# Designing a minibinder against a Flavobacteriales carboxypeptidase regulatory-like domain-containing protein

Target sequence: MPMRFSCFLGLLLLALTSCYKSKPTSLRVEVKTISGSAVSGASVKVKGVPPDNTGNNLLLIDYEEATNGDGIAFFNLDGVYQPGQSGVAIVEVKALKTGLAAEEIVELKEEIDNRVELVLQ

Starting minibinder, 76 residues: SPYEYIVNQNYEYLRQILEYVLKKMIKKRPSKAKEYEKIFDEFTKELYETKKNKGLKAGKELFSKQFEIMKKLLKQ

This is the structural model for those sequences.
Amino acid sequence: MPMRFSCFLGLLLLALTSCYKSKPTSLRVEVKTISGSAVSGASVKVKGVPPDNTGNNLLLIDYEEATNGDGIAFFNLDGVYQPGQSGVAIVEVKALKTGLAAEEIVELKEEIDNRVELVLQ
Amino acid sequence: SPYEYIVNQNYEYLRQILEYVLKKMIKKRPSKAKEYEKIFDEFTKELYETKKNKGLKAGKELFSKQFEIMKKLLKQ
């Protein structure tokens, strides 16, 4: 009886841990003109800081998306955060359209919709 | 790899992030370079001592405050 009871307890604990779900992590980059108009079709690049020529895995954050009709580029960052990991994720976000540019350095927070506004100049 | 990781939170990694921001601050306002370097030196000394004496959680909390201060200076 004790071995069967212990196996049931072990299976129950595994089932409890398998039910854990983290919230999605995302980044939305809004690109505007200096007059406040949304900019569609802007190239938005997201890269880890510092740049990966120091032997760190910081280049694993290297994405590019174009802004949609609302001037928003969306990035799914679930692959950046593994369950049980903690730490600092700093990215540089750059937008480019028609010879105009903007940039920002941000700390990403896990399990939230991170938001950044860029004004092209 | 299809997955991207947050690198470990050792002092050298966090110092390099602050240094990257410092380089942008100096490029934007070269005349303030000495002022910005002094802030960076004070922040990194405090960060090193805090991580050493109070551990990783306290060091991360201090770093986030230091980072936001340097970003505000960059934007001015």

The site combines strands and loops of the target. A hydrophobic patch, including V49, V88, I90 and I105, is bordered by the acidic E92, E103, E104 and E107. The binder covers it with helices 1 and 3.

Structures and outcomes here all come from computer prediction, not from experiment. Each mutant is made from, and compared with, the best design so far, called the working design. Replacements are always in the binder.

## K71R

Binder K71, on helix 3, forms a salt bridge with target E104, rests on I105 and hydrogen bonds to its backbone. What happens if arginine supplies the positive charge?

Result: The mutant is a better predicted binder, and K71R is carried forward. R71 keeps the salt bridge and lies against target I105 and V106, without the backbone bond, while binder K75 settles against E104. The broader guanidinium group probably covers this acidic edge more effectively.

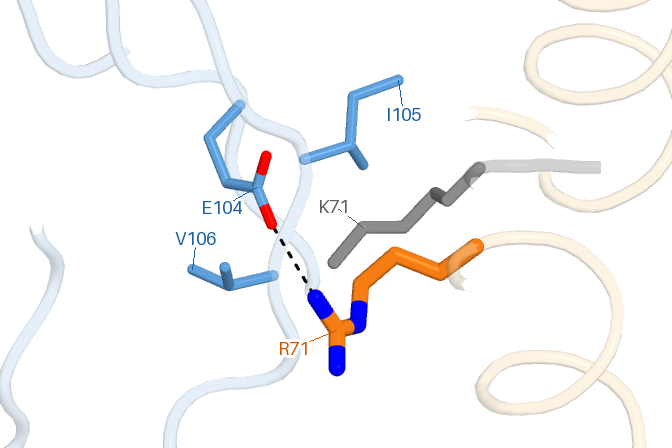
K71R beside target E104, I105 and V106, with the old side chain gray, the new one orange and target residues blue. Here and below, any dashes link polar atoms that lie close in one sampled model; the text counts only contacts that most of the models share.

## F67D

Binder F67, on helix 3, lies against target I90, I105, V106 and E107. What does aspartate do here?

Result: Computed binding goes down sharply, and F67 stays. The model cannot place the mutant with confidence. Presumably the replacement removes a hydrophobic anchor and leaves a charge among nonpolar groups, close to another acid.

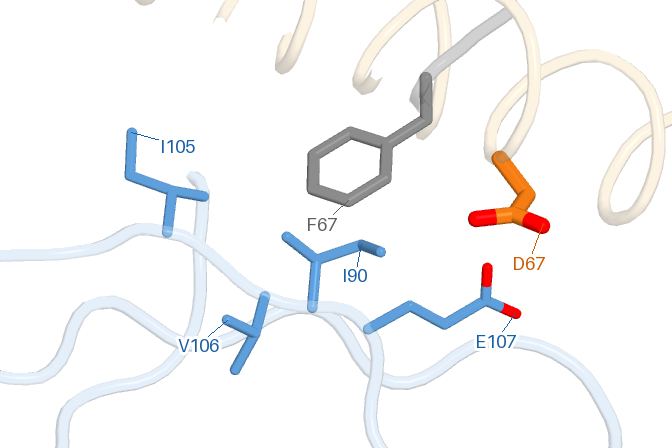
F67D laid onto the earlier design's pose, with target I90, I105, V106 and E107.

## V7Y + N8K

On binder helix 1, V7 now only grazes target Q85, G87 and V88, and N8 has no stable contact. How do a ring and a positive charge fare?

Result: Predicted binding is essentially unchanged, and neither replacement is kept. The pose shifts and binder N10 hydrogen bonds to the target's Q85 backbone, but neither new side chain engages the target steadily, which may explain the indifference.

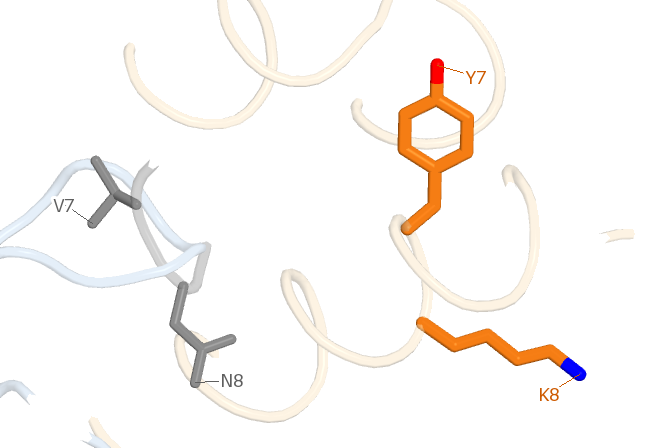
V7Y + N8K, with the old binder laid onto the new pose and no target residue near enough to draw.

## V7Y

What if tyrosine alone replaces binder V7, with its light touch on the target's Q85–V88 loop?

Result: The modelled interface is about as good as before, so V7 remains. Y7 now rests on target Y81, G87 and V88 and hydrogen bonds to E110. These added contacts bring no evident benefit.

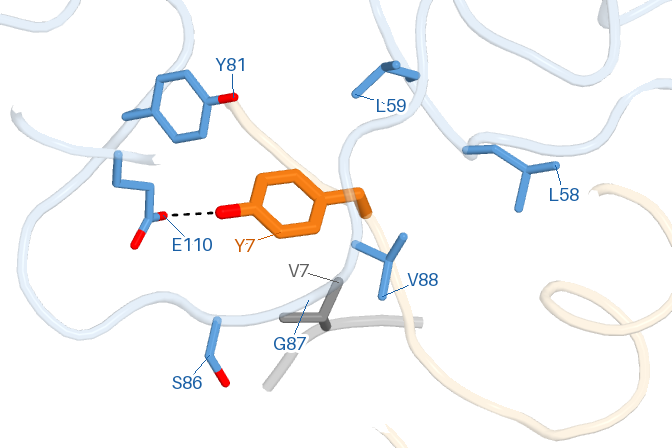
V7Y, with the old binder laid onto the new pose, among target residues including Y81, G87, V88 and E110.

## V7Y + Y13S

Binder V7 skims that same loop, while Y13, further along helix 1, leans on target P50. What follows from adding one ring and removing another?

Result: Computed binding holds roughly level, and the working design stands. In a shifted pose, Y7 spreads over target Y81 and Q85 through A89 and bonds to E110, and binder Y3 meets Q82 and Q85. S13 has no lasting contact, suggesting that the ring on P50 is dispensable at this stage.

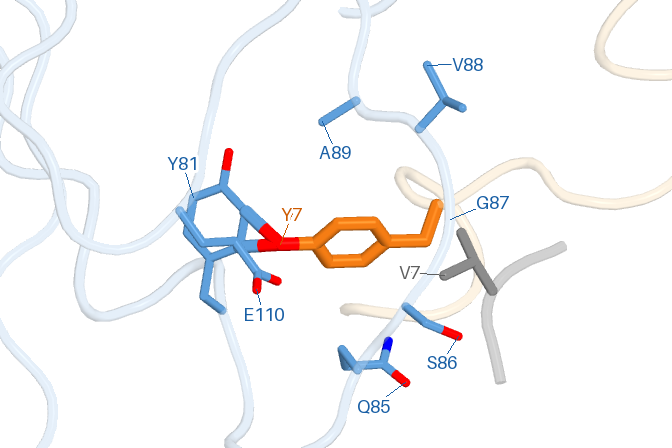
V7Y, with the old binder laid onto the new pose, beside target Y81, Q85 through A89 and E110.

## K60P

Binder K60, on helix 3, sits against target G87 and V88 and hydrogen bonds to the G87 backbone. How does proline compare?

Result: The mutant is far less likely to bind, by the model, and is discarded. No reliable pose emerges. Proline cannot make lysine's hydrogen bond and also lacks the backbone NH that helices use, so it may disturb helix 3 itself.

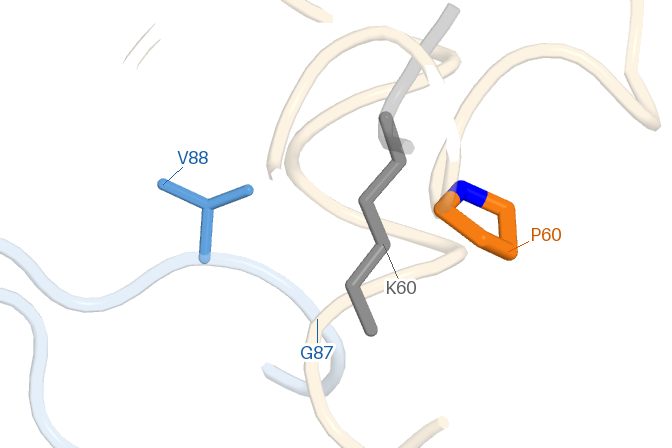
K60P laid onto the earlier design's pose, with target G87 and V88.

## S64R

Binder S64, on helix 3, hydrogen bonds to target E107. What does a long, positive side chain change?

Result: The modelled interface improves, and S64R joins the working design. R64 lies along target E107, forms a salt bridge with it and hydrogen bonds to the G87 backbone. As the pose shifts, binder Q16 reaches P50, while F67 leaves E107 and R71 leaves V106. Pairing charges while also reaching the loop plausibly outweighs those losses.

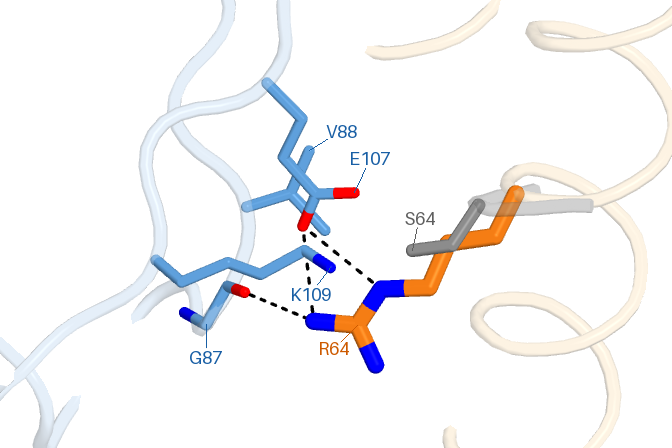
S64R with target G87, V88, E107 and K109.

## R71F

Binder R71 now holds the target through its salt bridge with E104. What happens with phenylalanine in its place?

Result: Predicted binding is greatly reduced, and R71 stays. F71 rests on target E104 and I105 but cannot pair with the charge. Packing also falls away between binder F63 and target I90, R64 and E107, and F67 and V106. The salt bridge may help seat the whole helix.

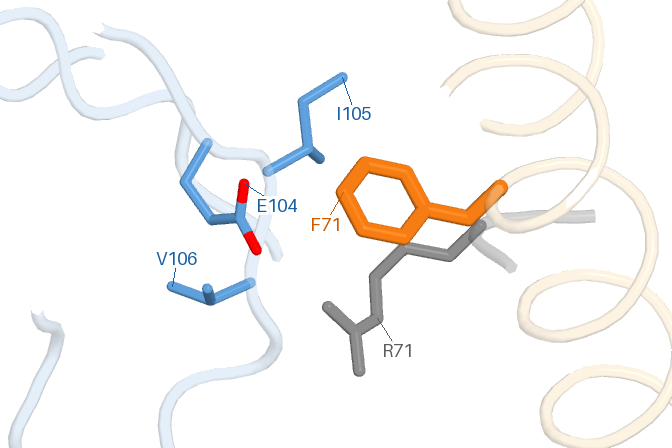
R71F with target E104, I105 and V106.

## K60Y + F67Y

Binder K60 now rests on target V88, and F67 on I90, I105 and V106. What comes of tyrosine at both positions?

Result: The mutant is a much poorer predicted binder and is set aside. Y60 lies against target G87 and V88. Y67 keeps I90 and I105 and bonds to the I105 backbone, but loses V106, and binder F63 leaves I90. A hydroxyl may fit badly in this hydrophobic center, though the lost lysine could equally be responsible.

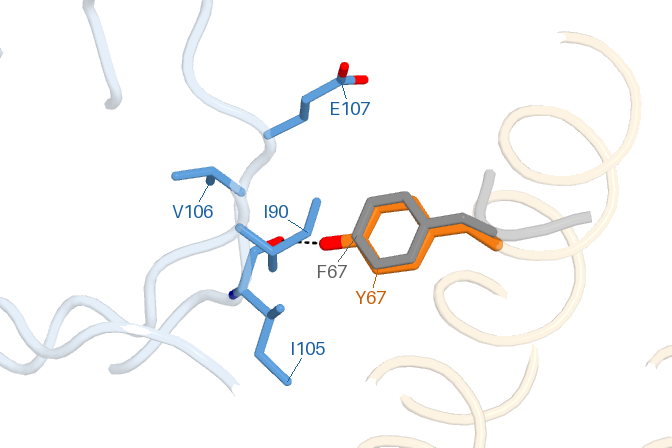
F67Y with target I90, I105, V106 and E107.

## I17V + K75L

Binder I17, on helix 1, contacts target V49 and I90. K75, at the end of helix 3, lies against E104 and forms a salt bridge with it. How do valine and leucine perform?

Result: Computed binding goes down, and neither replacement is retained. V17 keeps both partners and binder Q16 gains a hydrogen bond to target N56, but L75 hardly reaches E104. The missing salt bridge is a likely cost, although the smaller valine may contribute.

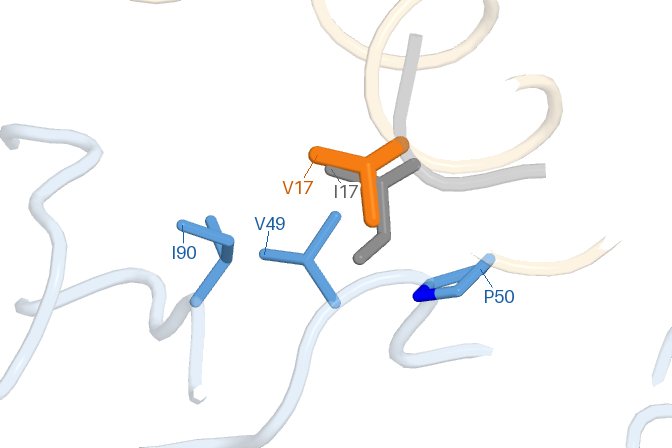
I17V with target V49, P50 and I90.

## K24Q + R64H

Binder K24, on helix 1, forms salt bridges with target E92 and E103 and rests on I105, near the like charge of K94. R64 pairs with E107 and bonds to the G87 backbone. What do glutamine and histidine make of these positions?

Result: The modelled interface deteriorates, so K24 and R64 remain. Q24 only brushes target E92 and I105, while H64 hydrogen bonds to E107. Binder K60 regains its bond to G87, but F63 leaves I90. Losing salt bridges on both helices probably hurts, in unknown proportions.

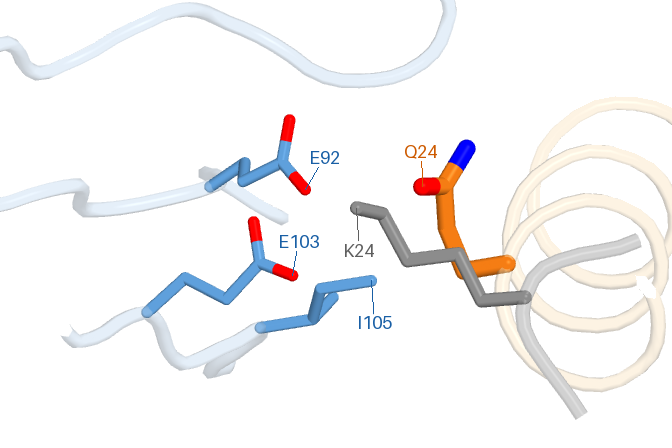
K24Q with target E92, E103 and I105.

## I17S + R64K

Binder I17 covers target V49 and I90, while R64 spans E107 and the G87 backbone. What is the effect of serine and lysine?

Result: The mutant is less likely to bind, by the model, and is dropped. S17 scarcely meets target V49, P50 and I90. K64 preserves the E107 salt bridge but not the backbone bond. Reduced hydrophobic cover, lysine's more limited hydrogen bonding, or both could account for this.

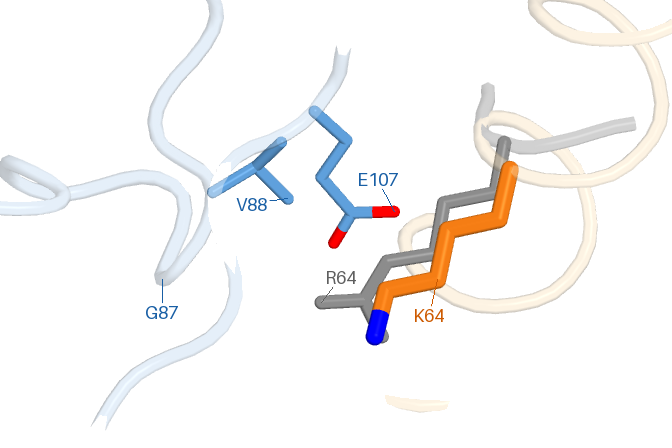
R64K with target G87, V88 and E107.

## K24L + F63H

Binder K24 pairs with target E92 and E103 and touches I105. F63, on helix 3, lies on V88 and I90. What happens when the first turns nonpolar and the second more polar?

Result: Predicted binding is reduced by a wide margin, and both original residues stay. The pose shifts and binder R71 meets target I105, but L24 just grazes E92 and H63 just grazes V88. Charge pairing and hydrophobic packing are lost together, so neither can be singled out.

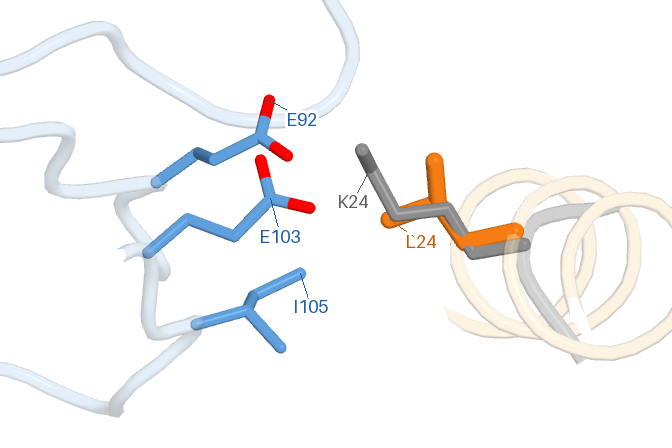
K24L with target E92, E103 and I105.

## Q16E + R71H

Binder Q16, on helix 1, touches target P50, and R71 pairs with E104. How do glutamate and histidine compare?

Result: The mutant is a poorer predicted binder and is not kept. E16 contacts target P50 and N56, and binder Y3 reaches Q85. H71 hydrogen bonds to E104 and the I105 backbone and rests on I105. Mostly neutral histidine probably cannot match a salt bridge, although the added acid may also be unwelcome.

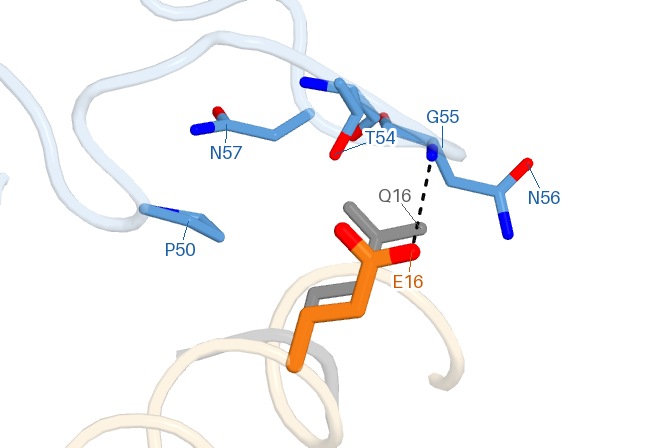
Q16E with target P50, T54, G55, N56 and N57.

## Y20R + R71I

Binder Y20, on helix 1, sits against target V49, P51, E92 and I105 and hydrogen bonds to E92. R71 pairs with E104. What if arginine goes to position 20 and isoleucine to 71?

Result: Computed binding goes down steeply, and the working design stands. R20 forms a salt bridge with target E92 and keeps V49, but loses P51 and I105. I71 touches only I105. Binder I17 gains P50, while K75 stops packing against E104. The new charge pair apparently cannot offset losing both the ring and the old pair.

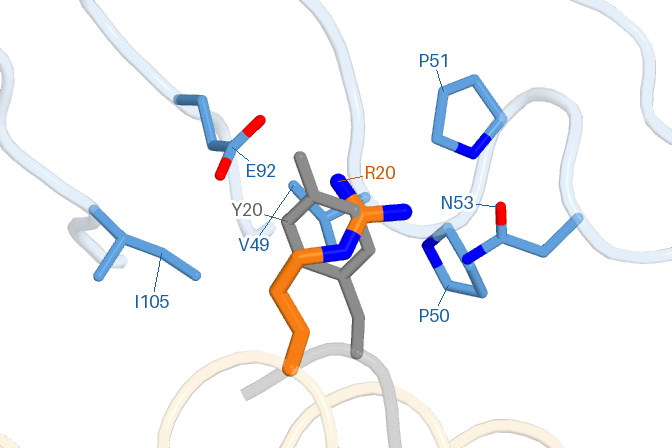
Y20R with target V49, P50, P51, N53, E92 and I105.

## Y20F

Binder Y20 offers a ring to target V49, P51 and I105, and a hydroxyl to E92. What happens without the hydroxyl?

Result: Predicted binding is about the same, and Y20 is left in place. F20 preserves the packing without the hydrogen bond, so the ring seems to do most of the work.

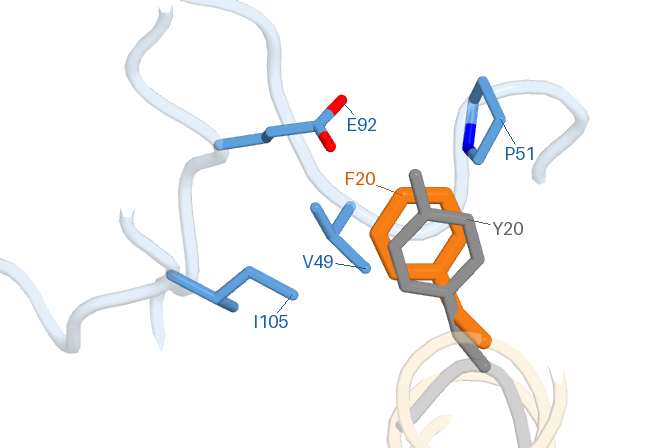
Y20F with target V49, P51, E92 and I105.

## Y13K

Binder Y13 rests on target P50. What difference does lysine make?

Result: The mutant is about as likely to bind, by the model, and Y13 stays. K13 finds no steady partner. As with serine, giving up the P50 contact appears to cost little.

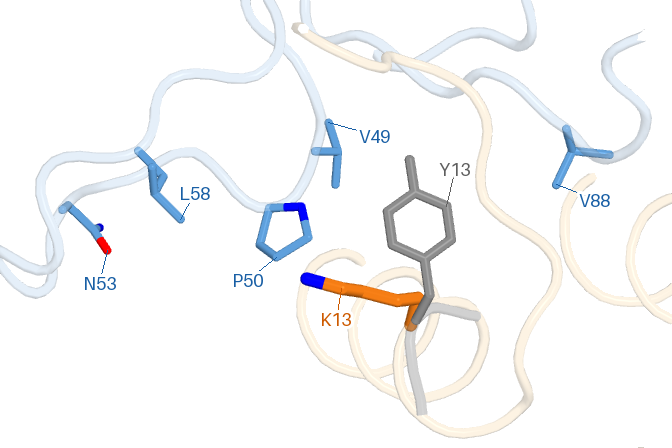
Y13K with target V49, P50, N53, L58 and V88.

## Y20W

Binder Y20 lies among target V49, P51, E92 and I105, bonded to E92. How does a larger ring system fare?

Result: The modelled interface deteriorates, and tyrosine is retained. W20 touches the same residues without the hydrogen bond. Binder Q16 leaves target P50, K24 moves away from K94, and Y3 meets Y81. Since phenylalanine also lacks that bond, tryptophan's bulk or shape is the likelier cause.

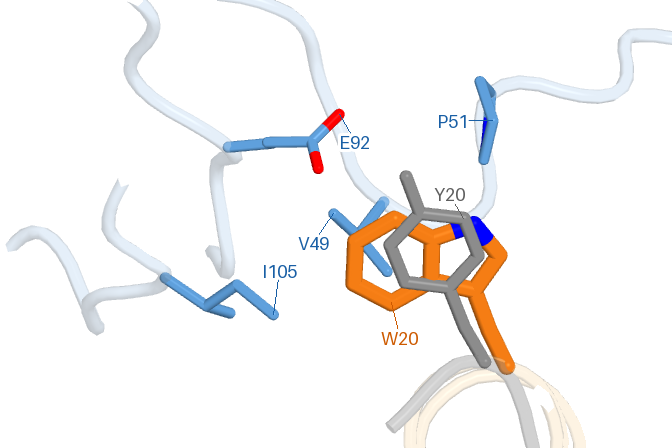
Y20W with target V49, P51, E92 and I105.

## N10Q + L14R

On binder helix 1, N10 has no stable contact and L14 only brushes target V88. What do longer, polar side chains do here?

Result: Predicted binding is improved, and both replacements are carried forward. Q10 lightly touches target Q85 and S86, while R14 lies against S86 and hydrogen bonds to its backbone. Binder Y13 gains N56 and Q85, and Q16 leaves P50. A closer hold on the loops is the likely reason, but neither replacement is tested alone.

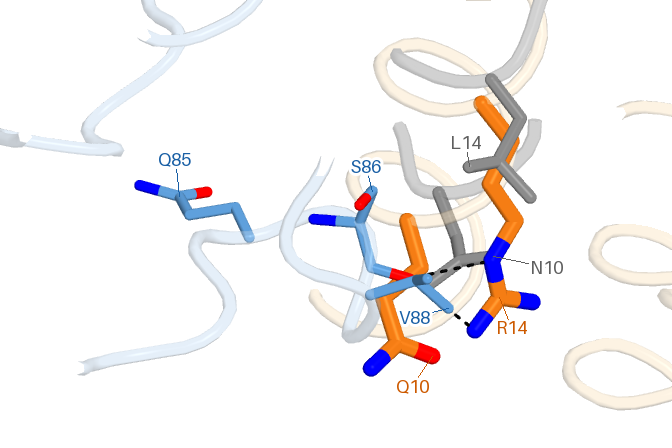
N10Q + L14R with target Q85, S86 and V88.

## The final design

The best design overall carries N10Q + L14R + S64R + K71R. It is a far better predicted binder than the start, with a confidently modelled interface.

Final sequence: SPYEYIVNQQYEYRRQILEYVLKKMIKKRPSKAKEYEKIFDEFTKELYETKKNKGLKAGKELFRKQFEIMRKLLKQ

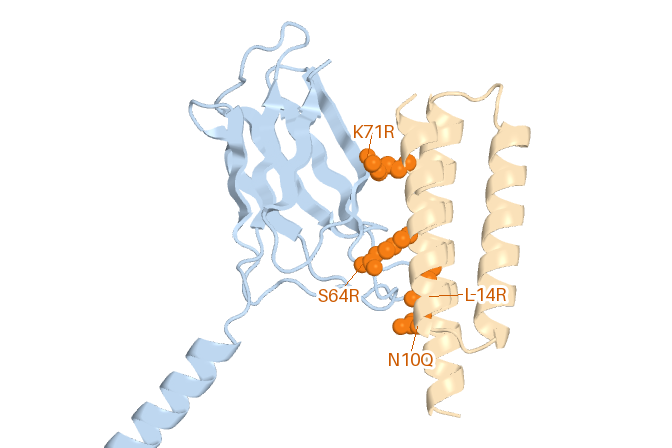
The final complex, with the target pale blue, the binder pale orange and side chains that differ from the start as orange spheres.

## What does this target want from a binder?

The predictions favor a hydrophobic center, with binder I17, Y20, V21, F63 and F67 covering target V49, P51, V88, I90 and I105. Position 67 suits phenylalanine, and position 20 takes tyrosine or phenylalanine. Support for I17 and F63 comes from paired replacements, and V21 is untested.

Around that center, the model favors long, positive side chains: binder K24 facing target E92 and E103, R64 facing E107, and R71 and K75 facing E104. Single replacements support arginine at 64 and 71, while the case for K24 and K75 is less direct.

At the loops, the favored design has binder R14 and K60 bonding to the backbones of target S86 and G87. Y13 bonds to N56 and Q85, so its earlier tolerance of replacement may no longer hold. Extra bulk at position 7 brings no predicted gain.

The predictions argue against aspartate at 67, proline at 60, tryptophan at 20, and trading the salt bridges along the target's acidic border for neutral contacts.